User: The target is the conjugal transfer protein TraD from Phyllobacteriaceae, with the sequence MLDLGKLRARERSLLQRKAKLETDLARLRAREKAAARKDDTRRKIVLGAVVLAAVEAGDVPADSVRRLVRKHAAERDKKLFVGTPFAVADGATESAPPDAPETAMQE

The starting minibinder is SSARAEQIRALRRLLRYYTRLFQQYVDDSAADDDGDDDDEEYRETKAAYNSGSRRLRNAIRAAQ

This is the structural model for those sequences.
């Protein structure tokens, strides 16, 4: 009872089901990726609140946070902390020395 | 004082960044889902943002 028309129809039906499953799977994977990005953003928000609270309470010295920023933050993100207590201090010196201070031997 | 003014500007810059991070979360939540368990997660995340942003605003006020 091999009927070439029936075999070809069955093959087309299976290919249609496969295509639908692949589309559904791609949608699920896109949702997972979007959810993971949203969760990552949420972790950053929550960690920010926790660290700021701990520093305010005196549980963590601000200098300890500054060292973590220096050690672990991406270089582009370190600019966020310039002028705050968490600024990375490496190589931060005056652009030029001021005129010699008049502290020398005026007494 | 100019040192105090610089500190205030830096804290405001950090607060603005933190607020943009929360806005990104809001935008992702609105585009992603119709809200089921996400409403509780949203409220908890907003509470964390409110806590952190309040502390930054308090630091700005204290530096004035």
């Amino acid at each position: 009872m091999l009927d070439l028309g029936k075999l070809r129809a069955r093959e087309r039906s299976l290919l249609q089901r496969k295509a639908k499953l692949e589309t559904d799977l791609a949608r699920l994977r896109a949702r997972e990726k979007a959810a993971a990005r949203k969760d990552d953003t949420r972790r950053k928000i929550v960690l920010g609140a926790v660290v700021l609270a701990a520093v305010e309470a005196g549980d963590v010295p601000a200098d300890s946070v500054r060292r973590l920023v220096r050690k672990h933050a991406a270089e582009r993100d370190k600019k966020l902390f310039v002028g705050t207590p968490f600024a990375v201090a490496d190589g931060a010196t005056e652009s030029a020395p001021p005129d010699a201070p008049e502290t020398a031997m005026q007494e | 004082s100019s040192a105090r003014a610089e500190q205030i500007r830096a804290l405001r810059r950090l607060l603005r960044y933190y607020t943009r991070l929360f806005q990104q979360y809001v935008d992702d939540s609105a585009a992603d889902d119709d809200g089921d368990d996400d409403d509780e997660e949203y409220r908890e995340t907003k509470a964390a943002y409110n806590s952190g942003s309040r502390r930054l605003r308090n630091a700005i006020r204290a530096a004035q």

Reply: Every structure and effect on binding here is a computed prediction, with no measurement behind it.

User: What's D32→V + D38→N in the binder likely to do to binding?

Reply: Likely enhance it, so this variant becomes the current lead. The binder's D32 only grazes target K38, whereas V32 packs against target A34 and A35 and makes a backbone hydrogen bond to target R31. Binder position 38 gives up its salt bridge to target K38. Covering the two alanines with a nonpolar side chain may outweigh that loss.

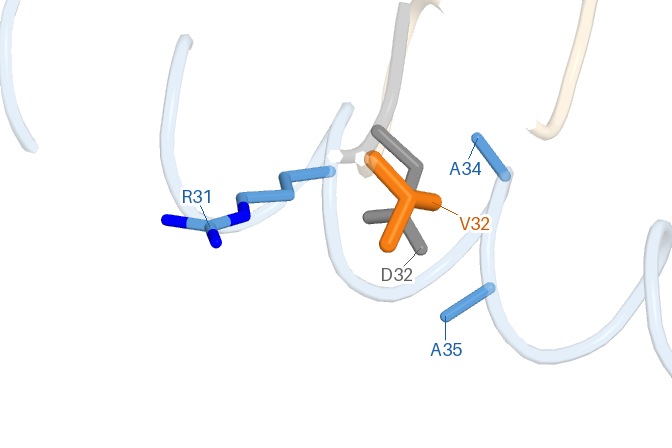
D32→V beside target R31, A34 and A35, with the old binder laid onto the new pose, the old side chain gray, the new one orange and target residues blue. The close-ups each come from a single predicted structure, whose polar contacts are dashed; only those that persist from model to model count as bonds in the text.

User: Is Y17→Q + D28→N likely to hurt the interaction?

Reply: Yes, it likely hurts it badly, so the current lead stays. The binder's Y17 rests on target L80, and its D28 lies against target R37 and K38, forming a salt bridge with the arginine. Neither replacement holds a steady contact, and the pose shifts. Removing an aromatic ring and a charge at separate points probably loosens the first helix.

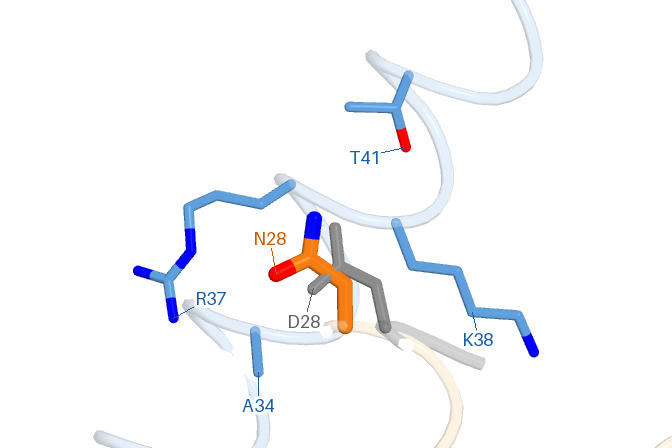
D28→N with target A34, R37, K38 and T41.

User: How does Y49→I + R55→L look for binding?

Reply: Poor; predicted binding deteriorates, and neither mutation is kept. The binder's I49 leans on target I45, which the tyrosine hardly reaches, but binder Y25 loses its contact with that residue. Leucine at binder position 55 still packs against target L52, A53 and E56, yet cannot make arginine's salt bridge to E56, a plausible cost.

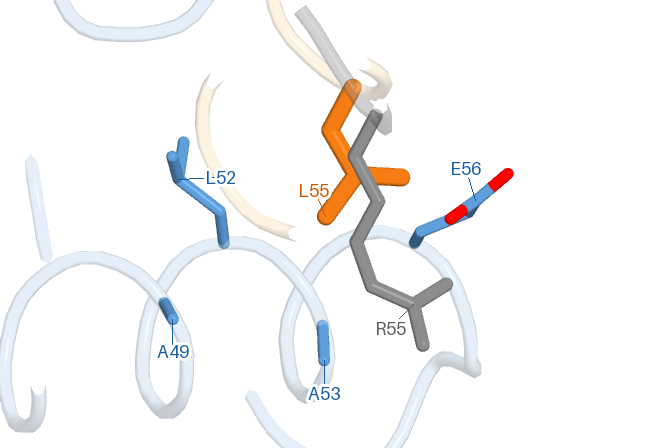
R55→L with target A49, L52, A53 and E56.

User: Briefly: L11→H + S29→A and binding?

Reply: Predicted to improve it, making this the current lead. Histidine sits against target T84, as leucine does. The binder's A29 settles onto target K38, which serine only brushes, and binder Y25 picks up target T41. Snugger packing may help, though the two mutations' shares can't be separated.

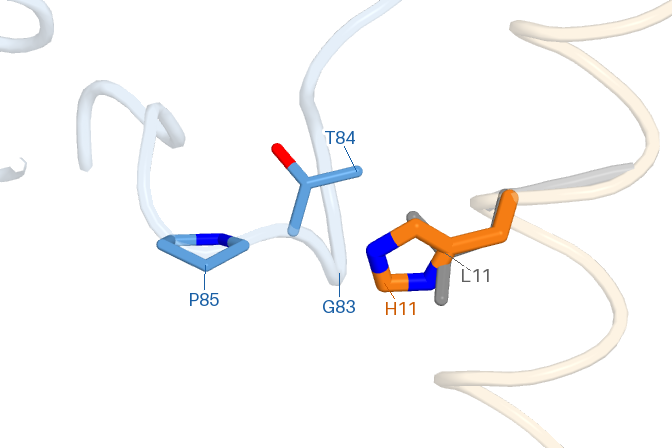
L11→H with target G83, T84 and P85.

User: What's D37→E + Y49→W likely to do?

Reply: Likely nothing, so the current lead stands. Neither acid at binder position 37 has a lasting target contact, and tryptophan, like tyrosine, only skims target I45. A bigger ring seems to add little at this edge of the interface.

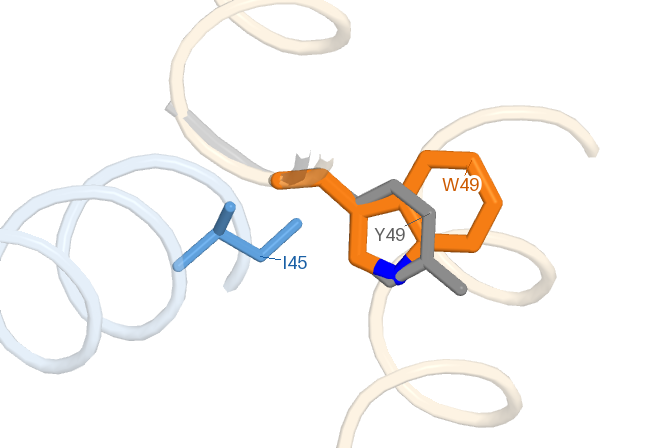
Y49→W with target I45.

User: Would R13→A + Y25→L hurt the interaction?

Reply: Yes, it likely hurts it severely, and the variant is dropped. In the current lead, binder R13 hydrogen-bonds to the backbone of target K79 and V82, while binder Y25 spreads across target K38, T41, R42 and I45. The variant has no reliable pose. Alanine's side chain can't make those bonds and leucine covers less surface, so either could be responsible.

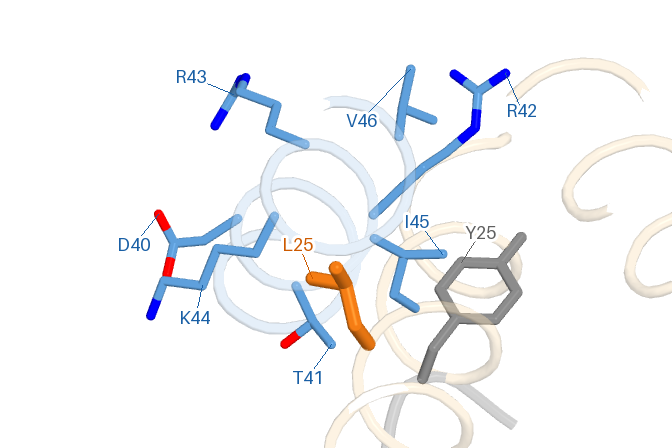
Y25→L laid onto the earlier design's pose, with target T41, R42, I45 and their neighbours.

User: How does H11→L + Q24→E look?

Reply: Poor; modelled binding weakens, so binder H11 and Q24 stay. The restored leucine still touches target T84. Glutamate loses glutamine's hydrogen bond to target T41 and scarcely reaches target R37. That lost bond is visible, but histidine may also suit the loop around T84 better, so the cause is uncertain.

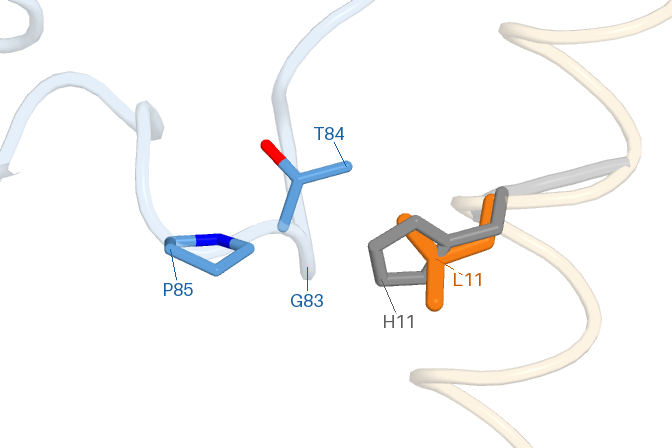
H11→L with target G83, T84 and P85.

User: Briefly: Y17→H + E41→K and binding?

Reply: Predicted to impair it greatly, with no dependable pose, so the current lead holds. The binder's Y17 normally covers target L80, and its E41 pairs with target K38 and lies against target R42. Lysine would put a positive charge beside two others, probably outweighing any attraction to nearby target D39. Histidine also offers L80 less nonpolar surface.

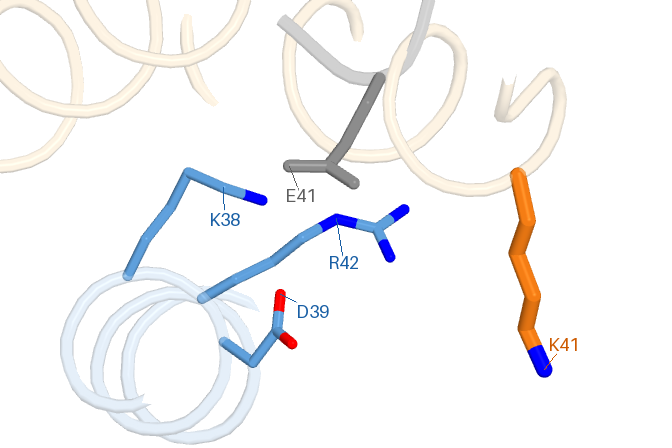
E41→K laid onto the earlier design's pose, with target K38, D39 and R42.

User: What's F22→D + E44→D likely to do to binding?

Reply: Likely diminish it sharply, and both mutations are discarded. The binder's F22 packs against target I45, and its E44 forms a salt bridge with target R42. The variant can't be placed with confidence. A charge beside a hydrophobic isoleucine is presumably costly, and the shorter acid at 44 may struggle to reach the arginine.

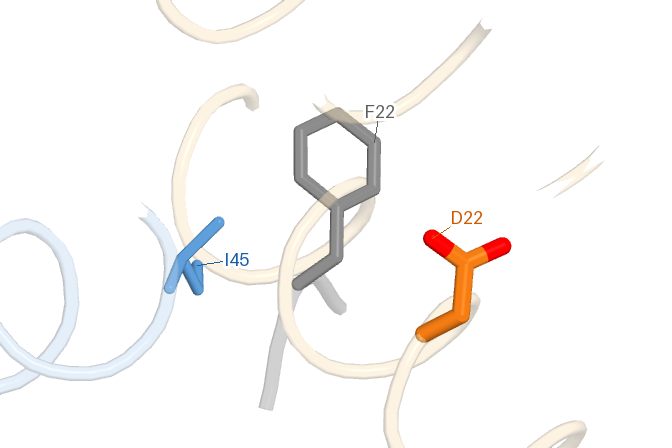
F22→D laid onto the earlier design's pose, with target I45.

User: Is Q24→D + N38→E likely to hurt?

Reply: No, the interaction probably stays the same, as does the current lead. The binder's Q24 hydrogen bond to target T41 disappears, along with binder N38's faint touch on target K38, and neither acid finds a steady partner. That hydrogen bond therefore looks dispensable, which points more toward H11→L in the earlier variant with Q24→E.

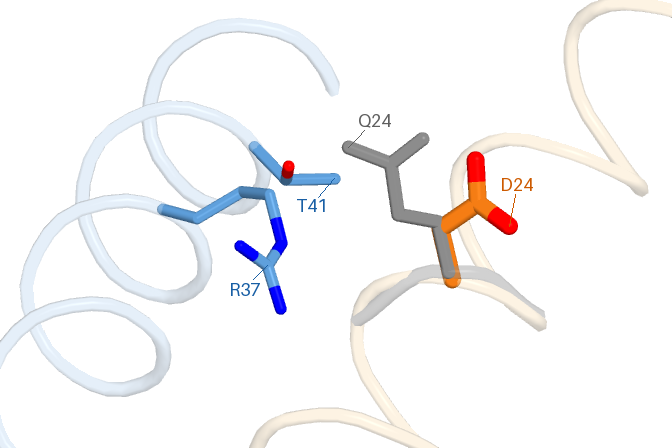
Q24→D with target R37 and T41.

User: How does Y18→R + A31→E look for binding?

Reply: Poor; binding is predicted to decline, and the variant is set aside. The binder's Y18 packs on target I45 and hydrogen-bonds to the backbone of target I45 and A49, while arginine keeps no stable contact. Binder E31 reaches target A34 better than alanine does, but apparently can't make up for the tyrosine.

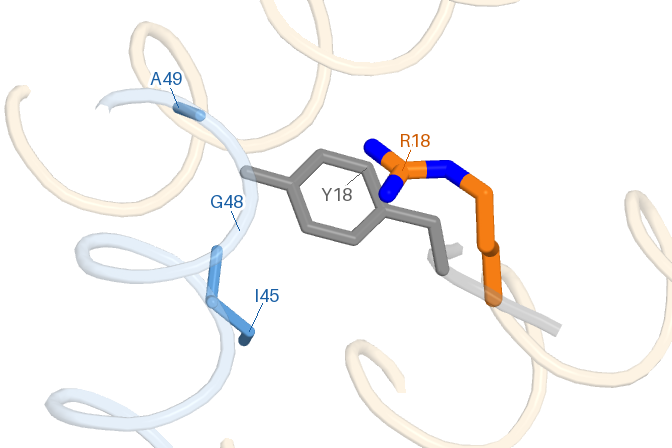
Y18→R with target I45, G48 and A49.

User: Briefly: H11→L + Y18→F?

Reply: Expected to impair binding heavily, so neither is kept. Leucine still meets target T84 and phenylalanine still meets target I45, but without the hydroxyl, binder position 18 loses its hydrogen bonds to the target backbone. Binder R13 also lets go of target V82. Both replacements for Y18 lose those bonds, suggesting they matter, though H11→L may add to the damage.

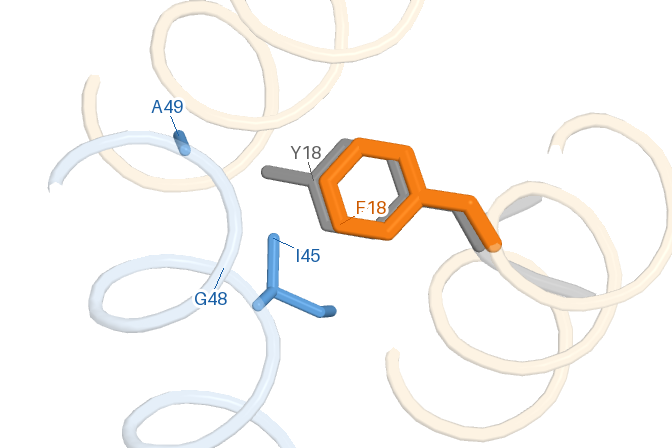
Y18→F with target I45, G48 and A49.

User: What's A10→G + A31→I likely to do?

Reply: Likely enhance binding, and this becomes the current lead. The binder's I31 packs against target R31 and A34, which alanine hardly reaches, and binder V32 gains target K38. Glycine trades alanine's packing on target G83 for glancing contacts nearby. Binder R13 loses its bond to target K79, and binder A29 leaves target K38. The added nonpolar cover from isoleucine is a plausible reason, though it isn't tested alone.

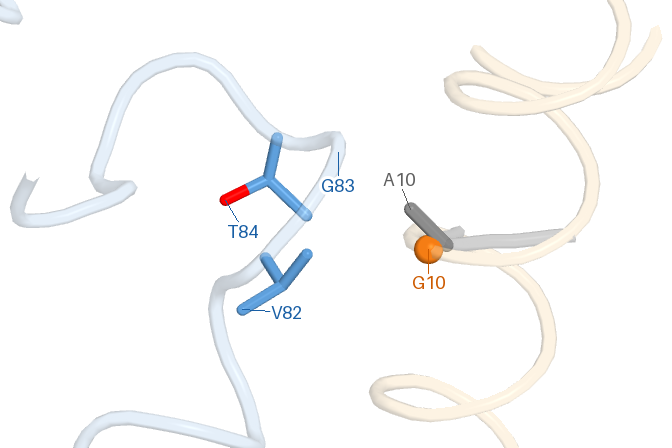
A10→G with target V82, G83 and T84.

User: Would L14→P + L21→V hurt the interaction?

Reply: Yes, it likely does great harm, and both leucines stay. The binder's L14 rests on target F81, and its L21 on target T41 and I45. No trustworthy pose emerges for the variant. Proline in the middle of the first helix probably distorts it, and valine has a shorter reach and favors helices less than leucine.

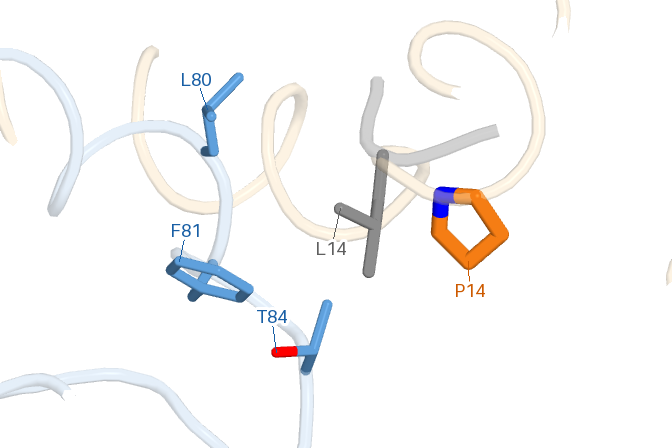
L14→P laid onto the earlier design's pose, with target L80, F81 and T84.

User: How does F22→Y + Y49→F look?

Reply: Unremarkable, with predicted binding about the same and the current lead unchanged. Binder position 22 still packs against target I45, and binder position 49 still just skirts it. Both keep their rings, and a hydroxyl seems unimportant at either.

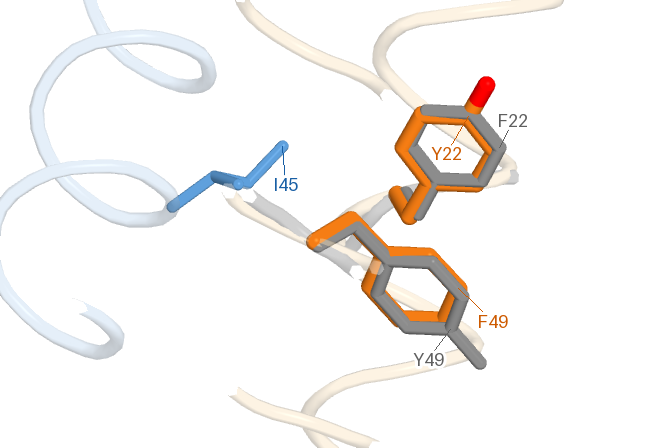
F22→Y + Y49→F with target I45.

User: Briefly: Y25→R + E44→A and binding?

Reply: Predicted to impair it drastically, with no credible pose, so the variant is dropped. Arginine replaces the binder's broad Y25 ring with a positive charge beside target K38 and R42, where repulsion is likely. Alanine also removes binder E44's salt bridge to target R42. Either loss could unsettle this patch.

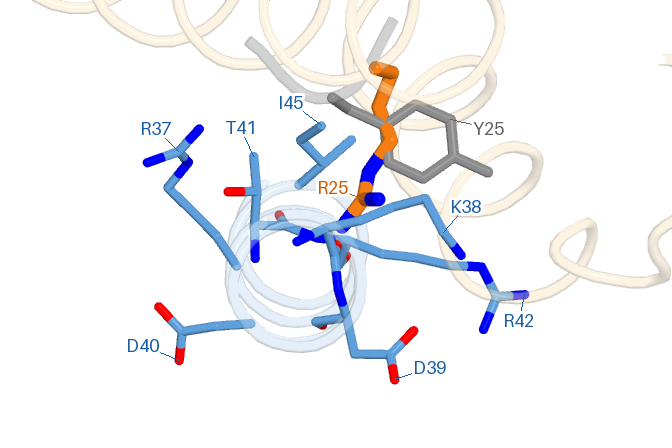
Y25→R laid onto the earlier design's pose, with target K38, T41, R42, I45 and their neighbours.

User: What's Q7→P + I31→V likely to do?

Reply: Likely nothing, so the current lead remains. Binder position 7 only brushes target G83 with either residue, and proline may be tolerable this near the start of the helix. Valine keeps isoleucine's packing on target R31 and A34, suggesting that either branched side chain is enough.

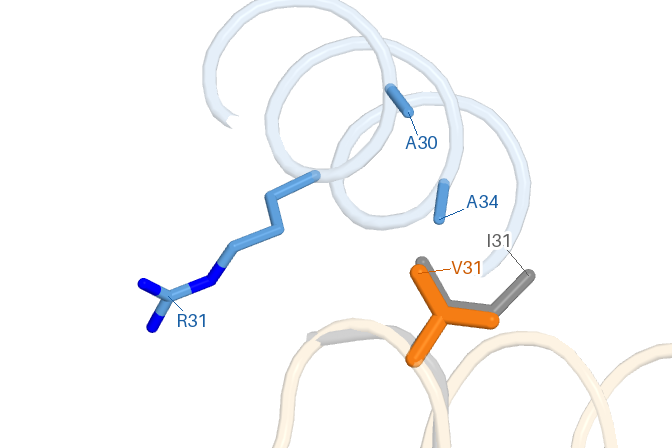
I31→V with target A30, R31 and A34.

User: Is Q24→H + E41→D likely to hurt the interaction?

Reply: No, it probably stays the same, and the variant isn't adopted. Binder position 24 again loses its bond to target T41 at no evident cost. The binder's D41 forms a salt bridge with target R42 in place of glutamate's with target K38, while binder T45 loses its hydrogen bond to that arginine. An acid here seems able to use either partner.

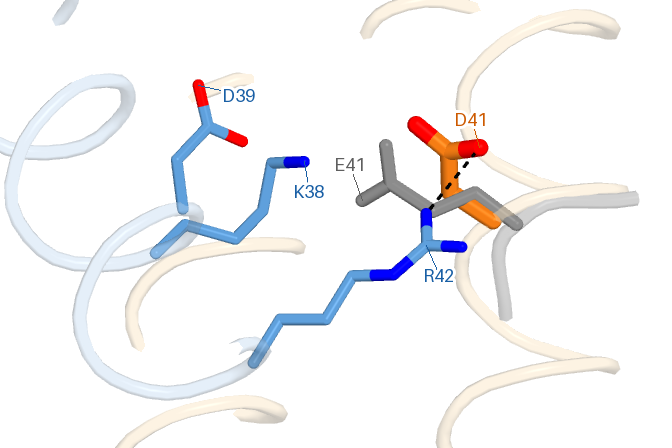
E41→D with target K38, D39 and R42.

User: How does Q7→N + T45→Y look for binding?

Reply: Very poor; computed binding falls steeply, and the current lead stays. Binder position 7 remains marginal. The binder's T45 hydrogen-bonds to target R42 and packs against it and target I45. Tyrosine touches target R42 and V46 instead, with no hydrogen bond, and binder E41 and E44 both lose hold of R42. The bulky ring probably crowds the acids away.

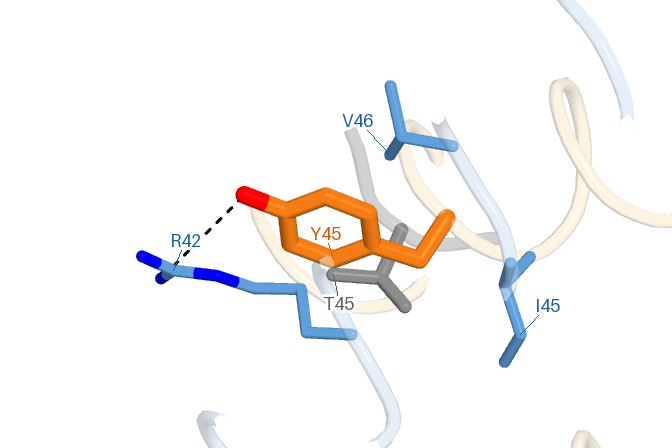
T45→Y with target R42, I45 and V46.

User: Which design is best overall, and what does this target want from a binder?

Reply: The best carries A10→G + L11→H + S29→A + A31→I + D32→V + D38→N. It has a confidently modelled interface and is predicted to bind far better than the start. Its sequence is SSARAEQIRGHRRLLRYYTRLFQQYVDDAAIVDDGDDNDEEYRETKAAYNSGSRRLRNAIRAAQ

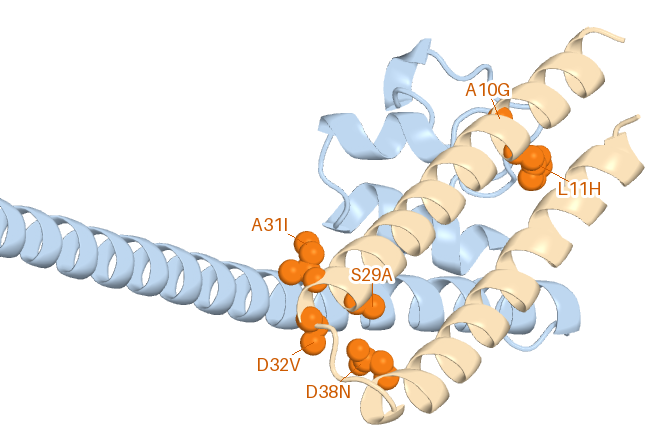
The whole final complex, with the target pale blue, the binder pale orange and side chains that differ from the start as orange spheres.

Because the mutations come in pairs, each position's role is an inference. The predictions favor a hydrophobic face on the binder's first helix: L14 and Y17 against target F81 and L80, and Y18, L21, an aromatic at 22 and Y25 around target I45. Binder Y18 appears to need its hydroxyl to bond to the target backbone. At one end, binder H11 and R13 meet the target loop at T84 and V82. At the other, branched nonpolar residues at binder positions 31 and 32 cover target A34 and A35.

They also favor acids at binder positions 28, 41 and 44, facing target R37, K38 and R42, with a compact T45 among them and binder R55 paired with target E56. Binder positions 7, 24, 37 and 38 look more forgiving, as does the choice of aromatic at 49. The changes to avoid are positive charges beside target K38 and R42, charged replacements for the rings on target I45, bulk at binder position 45 and proline in the middle of the first helix.